The binder covers a patch of a peptidyl-prolyl cis-trans isomerase from Gammaproteobacteria where several strands meet a short stretch of helix and the surrounding loops. The surface mixes aromatic and aliphatic side chains with polar and charged ones.

Target sequence: MIRFETSHGAFVVELFPKEAPITVENFQRYVDDGHFDGTIFHRIVPGFVIQGGGFTADFVNKRTRAPISNEAQNGLKNLRGTLSMARTSDINSATSQFFVNLADNAFLDHGPRDFGYAVFGRSPYGC

The binder is a nanobody, and its starting sequence is: QVQLVESGGGLVQPGRSLRLSCAASGYTFPRYYEAWYRQAPGKQRELVASIIIGRSPIYADSVKGRFTISRDNGKNTVYLQMNSLKPEDTAVYYCNVGLLEYWGQGTQVTVSS

Backbone model:
Amino acid sequence: MIRFETSHGAFVVELFPKEAPITVENFQRYVDDGHFDGTIFHRIVPGFVIQGGGFTADFVNKRTRAPISNEAQNGLKNLRGTLSMARTSDINSATSQFFVNLADNAFLDHGPRDFGYAVFGRSPYGC
Amino acid sequence: QVQLVESGGGLVQPGRSLRLSCAASGYTFPRYYEAWYRQAPGKQRELVASIIIGRSPIYADSVKGRFTISRDNGKNTVYLQMNSLKPEDTAVYYCNVGLLEYWGQGTQVTVSS
Repeated sequence: MIRFETSHGAFVVELFPKEAPITVENFQRYVDDGHFDGTIFHRIVPGFVIQGGGFTADFVNKRTRAPISNEAQNGLKNLRGTLSMARTSDINSATSQFFVNLADNAFLDHGPRDFGYAVFGRSPYGC
Repeated sequence: QVQLVESGGGLVQPGRSLRLSCAASGYTFPRYYEAWYRQAPGKQRELVASIIIGRSPIYADSVKGRFTISRDNGKNTVYLQMNSLKPEDTAVYYCNVGLLEYWGQGTQVTVSS
């Protein structure tokens, strides 16, 4: 369990290290480094996702470590309340940015049309 | 590699129209999500309009009834038709396609008499 204090209140994240060991280790290291301090949710799309973990309020991208392998084949689904890694078109480009699913977004799951987005945690109710 | 090129901005008088275009190149995105954002000086970047597959288009309250987001079938292009422009619409407009972390340079829209 990891607790985030934001300007919109606190929320808690439960991580899934069995299903997403590389992703969870990477996320935990950014947490331990204080990387998310001062970052904003720079992309907010009602009914879809909220995304953050990379940009400060000045829209400056913070430095990151090397990207990680995409664990979207782990069997977890992009259901409402889950956290997944943001990335570029390179499936193995995720670093620190993540999004929270605000709906069941099945088109983000691993499949034949898209390799998908790696679910690595969830936010249980109402932080 | 992947590039987003916004175009169609300019200086116009209040009440006029502009049509913005956004061309994506270097990768064919799944058509799950397309959006326009804008950023005025000293303000945060805000969602203006979006298309999410299987859902109704979303518009900011300040642009409802005046702006229309659309996309070209078969091309990686998204449009923003902006009618009845107001000085408050002055901003740099950015497009975003897919759930990918790409941002272009944007296109300036200035509405002034």

Residues are numbered sequentially along each chain, not by an antibody scheme. At the start, the binder's CDR1 and CDR2 loops lie over target Val45, Phe48 and Phe107, while CDR3 spans target Arg43, a hydrophobic hollow and the loop from Arg87 to Ser89. However plausible they look, all structures and binding effects here are computed, not measured. Each candidate is made from, and compared with, the best design so far, called the working design.

## Candidate 1

What happens when Tyr33Asn replaces a CDR1 ring with a small amide?

Prediction: Affinity is expected to stay about the same, and the mutation is not kept. Binder Tyr33 rests on target Val45 and Phe48. Asparagine keeps Phe48, gives up Val45 and hydrogen bonds to target Arg43. New hydrogen bonds also join binder Tyr32 to the target's Phe107 backbone, and the binder's Gly98 backbone to Arg43. Polar gains may offset the lost packing.

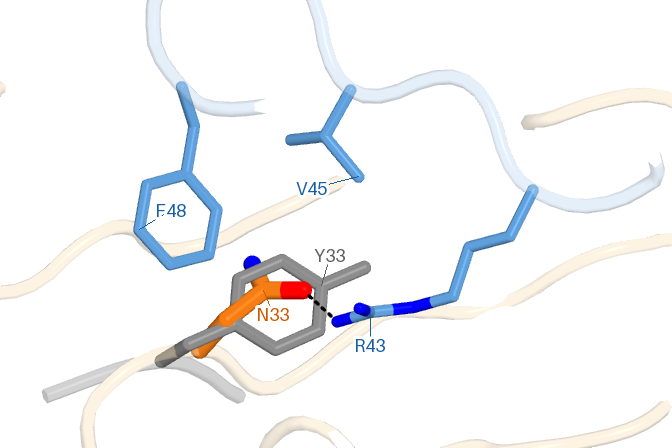
Tyr33Asn, with the old side chain gray, the new one orange, and target Arg43, Val45 and Phe48 blue. Here and below, any dashes link polar atoms that lie close in one sampled model; the text goes by what most predictions agree on, which may be fewer bonds.

## Candidate 2

How does Leu99Ser, in CDR3, affect binding?

Prediction: It is expected to reduce affinity, so leucine stays. Binder Leu99 sits in the hollow formed by target Phe48, Val49, Phe99, Leu108 and Tyr117. With serine, the binder cannot be placed reliably. A small polar side chain probably leaves this greasy pocket unfilled.

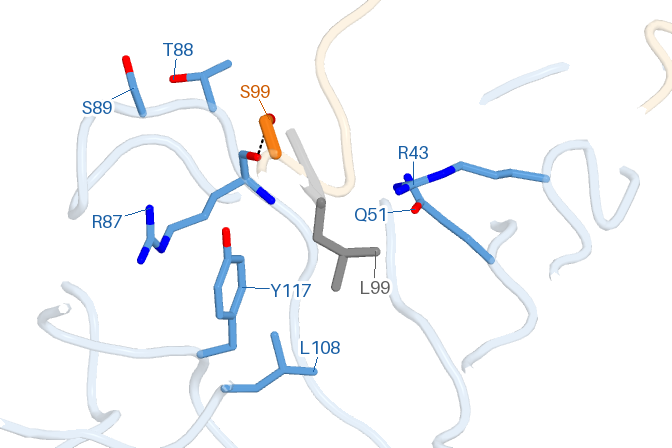
Leu99Ser, shown with target residues including Arg43, Leu108 and Tyr117.

## Candidate 3

What follows from combining Tyr27Asn in CDR1 with Leu100Arg in CDR3?

Prediction: The pair gives a predicted loss and is dropped. Binder Tyr27 has no consistent partner, whereas Leu100 lies against target Ser89 and hydrogen bonds through its backbone to target Arg43. The mutant complex is too uncertain to interpret. Position 100 is the likelier cause, being at the interface, but this candidate cannot separate the two.

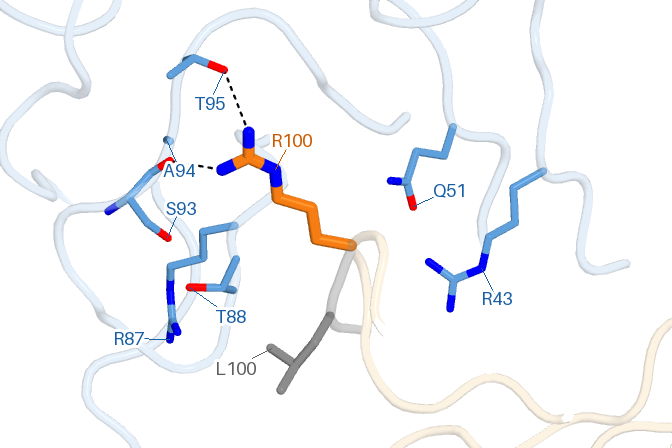
Leu100Arg, with target Arg43, Arg87 and Thr88 among the residues drawn.

## Candidate 4

Ser50Asp puts a negative charge in CDR2. What is the effect?

Prediction: The predicted effect is negative, and serine remains. Either side chain only grazes target Val45. Farther away, binder Tyr102 loses its hydrogen bonds to target Ser89. The local contacts do not explain the result, though an unpaired charge may be costly here.

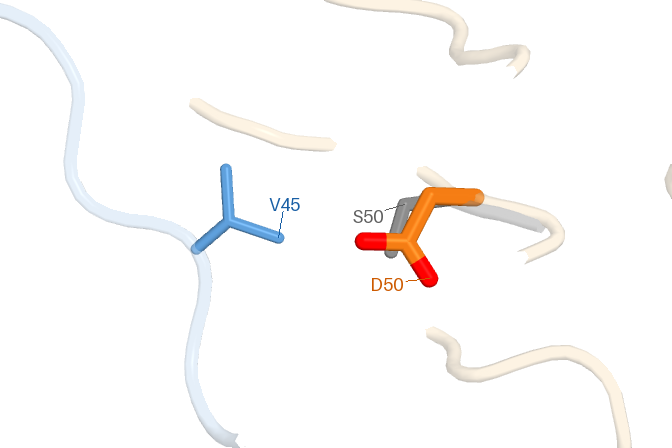
Ser50Asp beside target Val45.

## Candidate 5

What does Pro30Ile do in CDR1?

Prediction: Predicted affinity is essentially unchanged, so the working design keeps proline. Both residues merely brush target Asp114, which suggests a peripheral position. Binder Tyr102 loses its hydrogen bond to the backbone of target Ser89 at no evident cost.

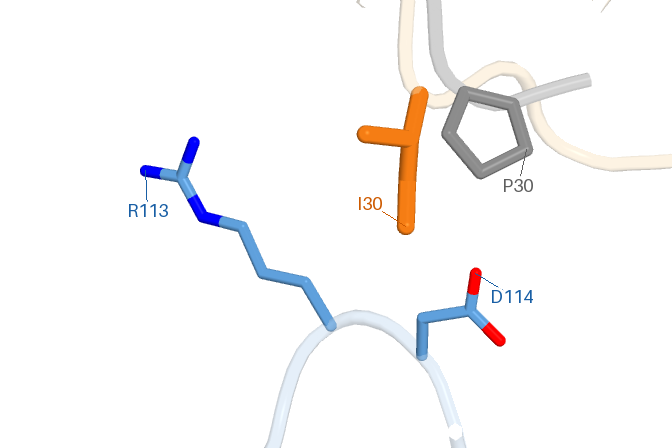
Pro30Ile with target Arg113 and Asp114.

## Candidate 6

Ile58Val shortens a CDR2 side chain by one carbon. How does it fare?

Prediction: The predicted effect is neutral, and the mutation is set aside. Binder Ile58 only just reaches target Pro46, and valine has no lasting contact, so there is apparently little to lose. Binder Tyr32 gains a hydrogen bond to the target's Phe107 backbone and leans on target Asp114, without clear benefit.

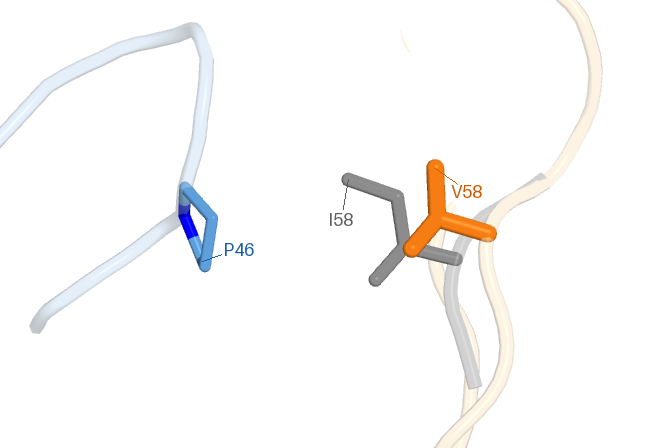
Ile58Val near target Pro46.

## Candidate 7

What comes of reversing a CDR3 charge with Glu101Lys?

Prediction: This is a predicted loss, and glutamate is retained. Binder Glu101 forms a salt bridge with target Arg43, hydrogen bonds to target Gln51 and Gln97, and pairs backbone to backbone with target Arg87. Lysine yields no dependable binding arrangement. It would put a positive charge beside Arg43, plausibly turning attraction into repulsion.

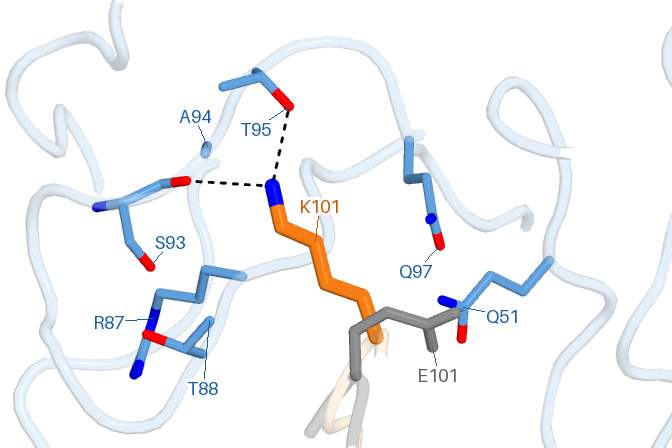
Glu101Lys among target residues including Gln51, Arg87 and Gln97.

## Candidate 8

How does the binder respond to Ile52Pro in CDR2?

Prediction: The mutation is expected to reduce affinity sharply and is discarded. Binder Ile52 presses against target Phe48, while the proline variant has no trustworthy placement. Proline restricts the backbone and lacks an amide hydrogen, so it may distort CDR2 as well as disturb that hydrophobic contact.

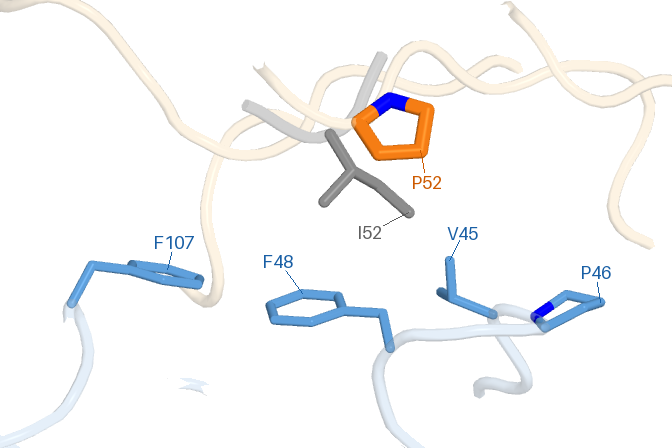
Ile52Pro with target Val45, Pro46, Phe48 and Phe107.

## Candidate 9

Tyr102Ser keeps a hydroxyl in CDR3 but removes the ring. What results?

Prediction: It is expected to enhance affinity, and this candidate becomes the working design. Binder Tyr102 lies on target Thr88 and Ser89 and hydrogen bonds to the latter, whereas serine hardly reaches either. Binder Val2 now settles against Ser89 and bonds to it through its own backbone, and binder Gln44 takes over from Arg45 against target Phe59. Removing the ring may let the binder's N-terminus approach the target loop, so a residue rich in contacts can still be worth replacing.

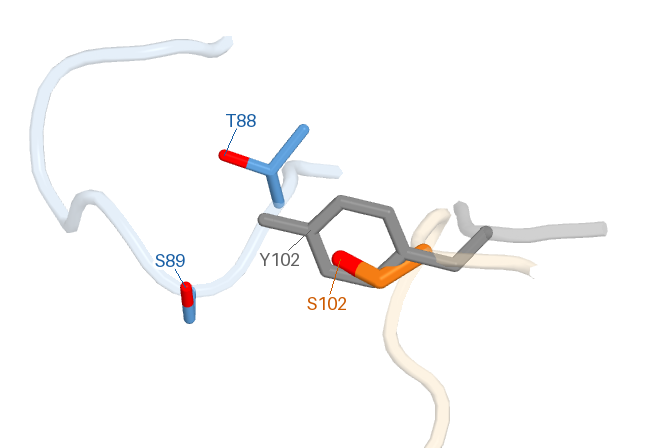
Tyr102Ser beside target Thr88 and Ser89.

## Candidate 10

With Ser102 in place, what does the CDR3 mutation Leu100Phe do?

Prediction: It brings a predicted gain and is carried forward. Like leucine, phenylalanine touches target Ser89 and makes a backbone hydrogen bond to target Arg43, but it also reaches target Thr88 and Tyr117. The broad ring probably covers this loop surface more completely.

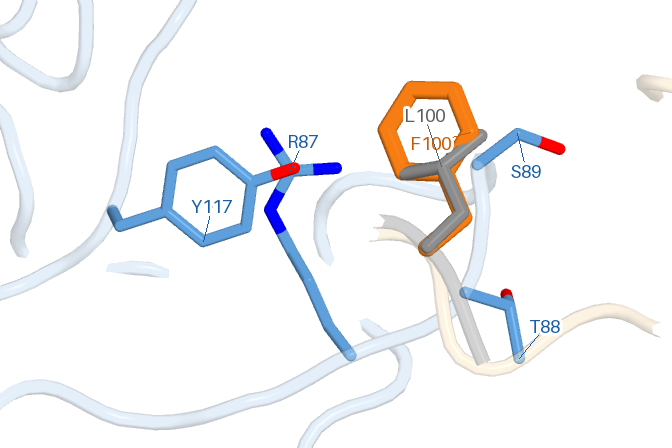
Leu100Phe with target Arg87, Thr88, Ser89 and Tyr117.

## Candidate 11

What if Pro30Ile in CDR1 is paired with Phe100Arg in CDR3?

Prediction: The predicted effect is strongly negative, and neither is adopted. Binder Ile30 rests on target Arg113, which proline only skims in the working design. Binder Arg100 keeps the contacts with target Arg43, Thr88 and Ser89 and trades packing against target Tyr117 for a hydrogen bond, but its charge lies near target Arg87. Binder Glu101 loses its backbone bond to Arg87, and binder Gln1 and Gln44 let go of target Ser89 and Ile40, respectively. Repulsion is a reasonable suspect, though the pairing leaves the cause open.

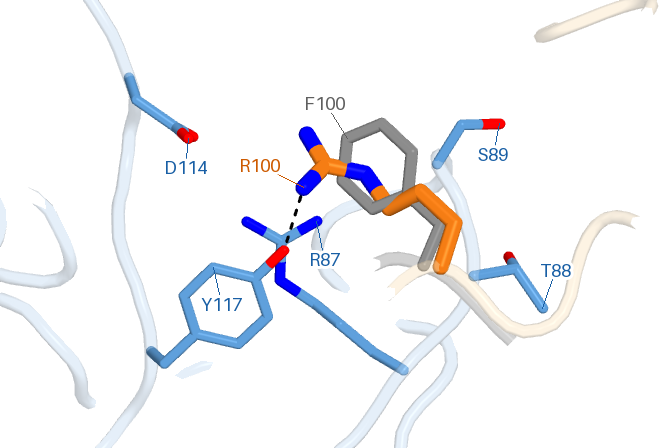
Phe100Arg, with target residues including Arg87, Asp114 and Tyr117.

## Candidate 12

What does Phe100Arg do alone?

Prediction: A large predicted loss follows, so phenylalanine stays. Arginine again sits close to target Arg87 and no longer packs against target Tyr117, while binder Gln1 and Val2 lose their hold on target Ser89. This mutation is thus enough to do the damage without Pro30Ile, probably because it brings like charges together.

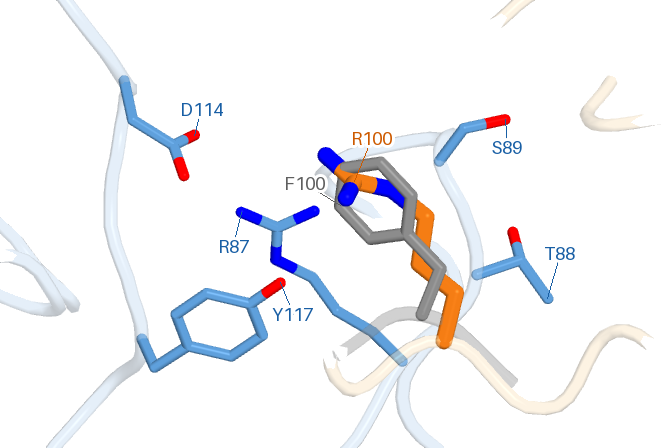
Phe100Arg, shown with target Arg87, Thr88, Ser89 and Tyr117.

## Candidate 13

Ile53Leu moves the branch point of a CDR2 side chain. What is the outcome?

Prediction: No appreciable change in affinity is expected, and isoleucine remains. Binder Ile53 lies against target Phe107, while leucine makes only glancing contact with Phe107 and target Arg113. Close packing from this position seems to matter little.

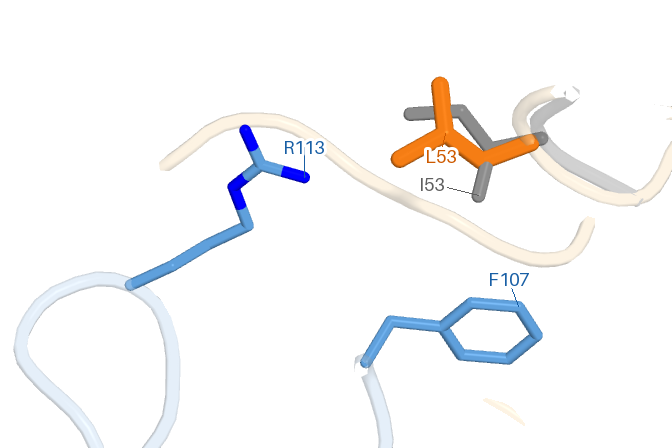
Ile53Leu near target Phe107 and Arg113.

## Candidate 14

How do Tyr32Val in CDR1 and Leu99Phe in CDR3 fare together?

Prediction: The predicted effect is positive, and both enter the working design. Beforehand, binder Leu99 touches target Arg43, Phe48, Val49 and Leu108. Phenylalanine keeps these and the backbone hydrogen bond to Arg43, and adds target Tyr117 and the target's own Phe99. Binder Val32 still meets target Phe107 but lacks the tyrosine's contact with Leu108 and its hydrogen bond to target Asp114. Packing is also lost between binder Val2 and target Ser89, and between binder Tyr33 and target Val45. A better-filled hollow may outweigh these losses, but neither mutation can be credited alone.

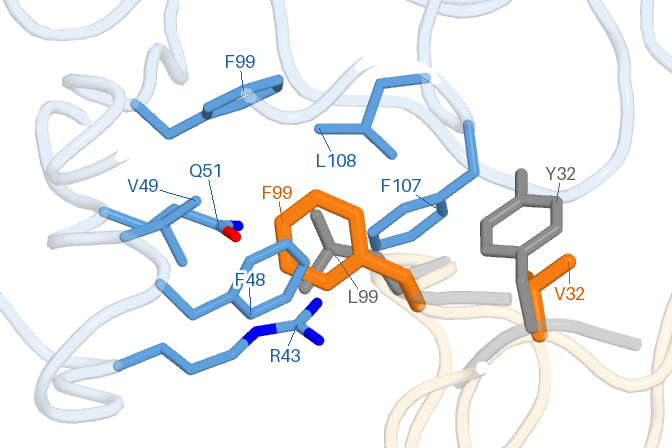
Leu99Phe and Tyr32Val, with target residues including Phe48, Phe99, Phe107 and Leu108.

## Candidate 15

What happens when Ile52Phe brings a ring into CDR2?

Prediction: It is expected to reduce affinity and is not kept. Binder Ile52 now contacts target Phe48 and Phe107, and phenylalanine retains both while adding target Val45. The contacts alone do not account for the loss, though the bulkier ring may fit awkwardly.

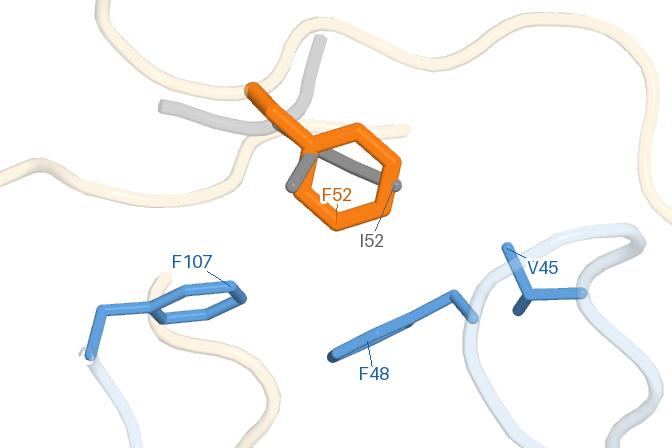
Ile52Phe among target Val45, Phe48 and Phe107.

## Candidate 16

Phe99Ile makes this binder CDR3 position aliphatic. How does binding respond?

Prediction: The result is a large predicted loss, and phenylalanine is retained. Isoleucine keeps the backbone hydrogen bond to target Arg43 and still meets target Phe48, Phe99, Leu108 and Tyr117, but stops packing against Arg43 and Val49. Binder Val2 and Tyr33 regain their packing with target Ser89 and Val45, which does not compensate. The hollow appears to select for size and shape as well as hydrophobicity.

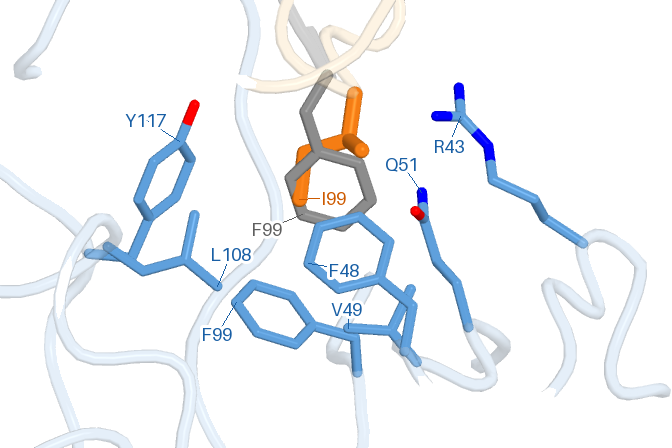
Phe99Ile in the binder, with target residues including Arg43, Val49 and Tyr117.

## Candidate 17

What is the effect of Ile52Tyr in CDR2?

Prediction: The predicted effect is strongly negative, so isoleucine stays. Binder Ile52 nestles against target Phe48 and Phe107, whereas tyrosine gives no reliable complex to inspect. Since proline, phenylalanine and tyrosine all fall short, the site probably suits a medium-sized aliphatic residue with an ordinary backbone.

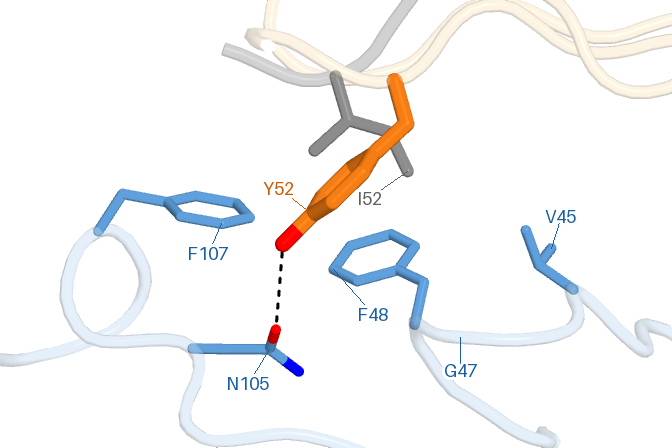
Ile52Tyr, with target residues including Phe48, Asn105 and Phe107.

## The resulting design

The best design overall is candidate 14, which carries Tyr32Val, Leu99Phe, Leu100Phe and Tyr102Ser. It shows a large predicted gain over the start, and its interface is modelled with confidence.

Final sequence: QVQLVESGGGLVQPGRSLRLSCAASGYTFPRVYEAWYRQAPGKQRELVASIIIGRSPIYADSVKGRFTISRDNGKNTVYLQMNSLKPEDTAVYYCNVGFFESWGQGTQVTVSS

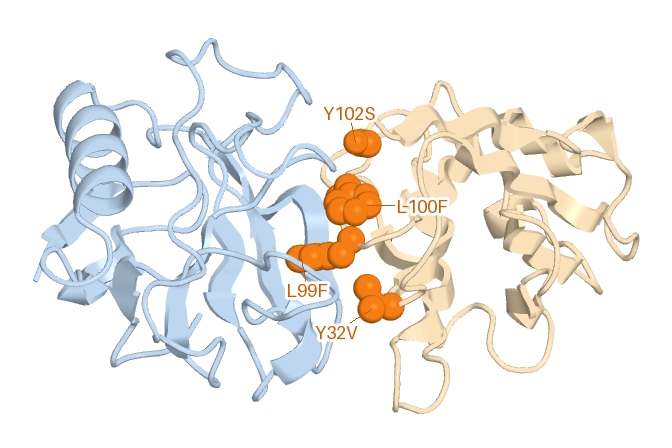
The whole final complex, with the target pale blue, the binder pale orange and the side chains that differ from the start as orange spheres.

## What this target wants

The predictions favor an interface carried by binder positions 99 to 101, all of which engage target Arg43, supported by binder Tyr37 and Asn96. Position 99 needs a large hydrophobic side chain for the hollow, with phenylalanine well ahead of isoleucine. Position 100 does best with phenylalanine against target Thr88 and Ser89, and position 101 with glutamate for the salt bridge. Nearby, serine is preferred to tyrosine at 102, and in CDR2 isoleucine at 52 suits target Phe48 and Phe107.

Binder positions 30, 33, 53 and 58 tolerate the substitutions tried, with no predicted benefit. The predictions argue against positive charge at 100 or 101, near the target's arginines, and against serine at 99, aspartate at 50, and proline or an aromatic ring at 52.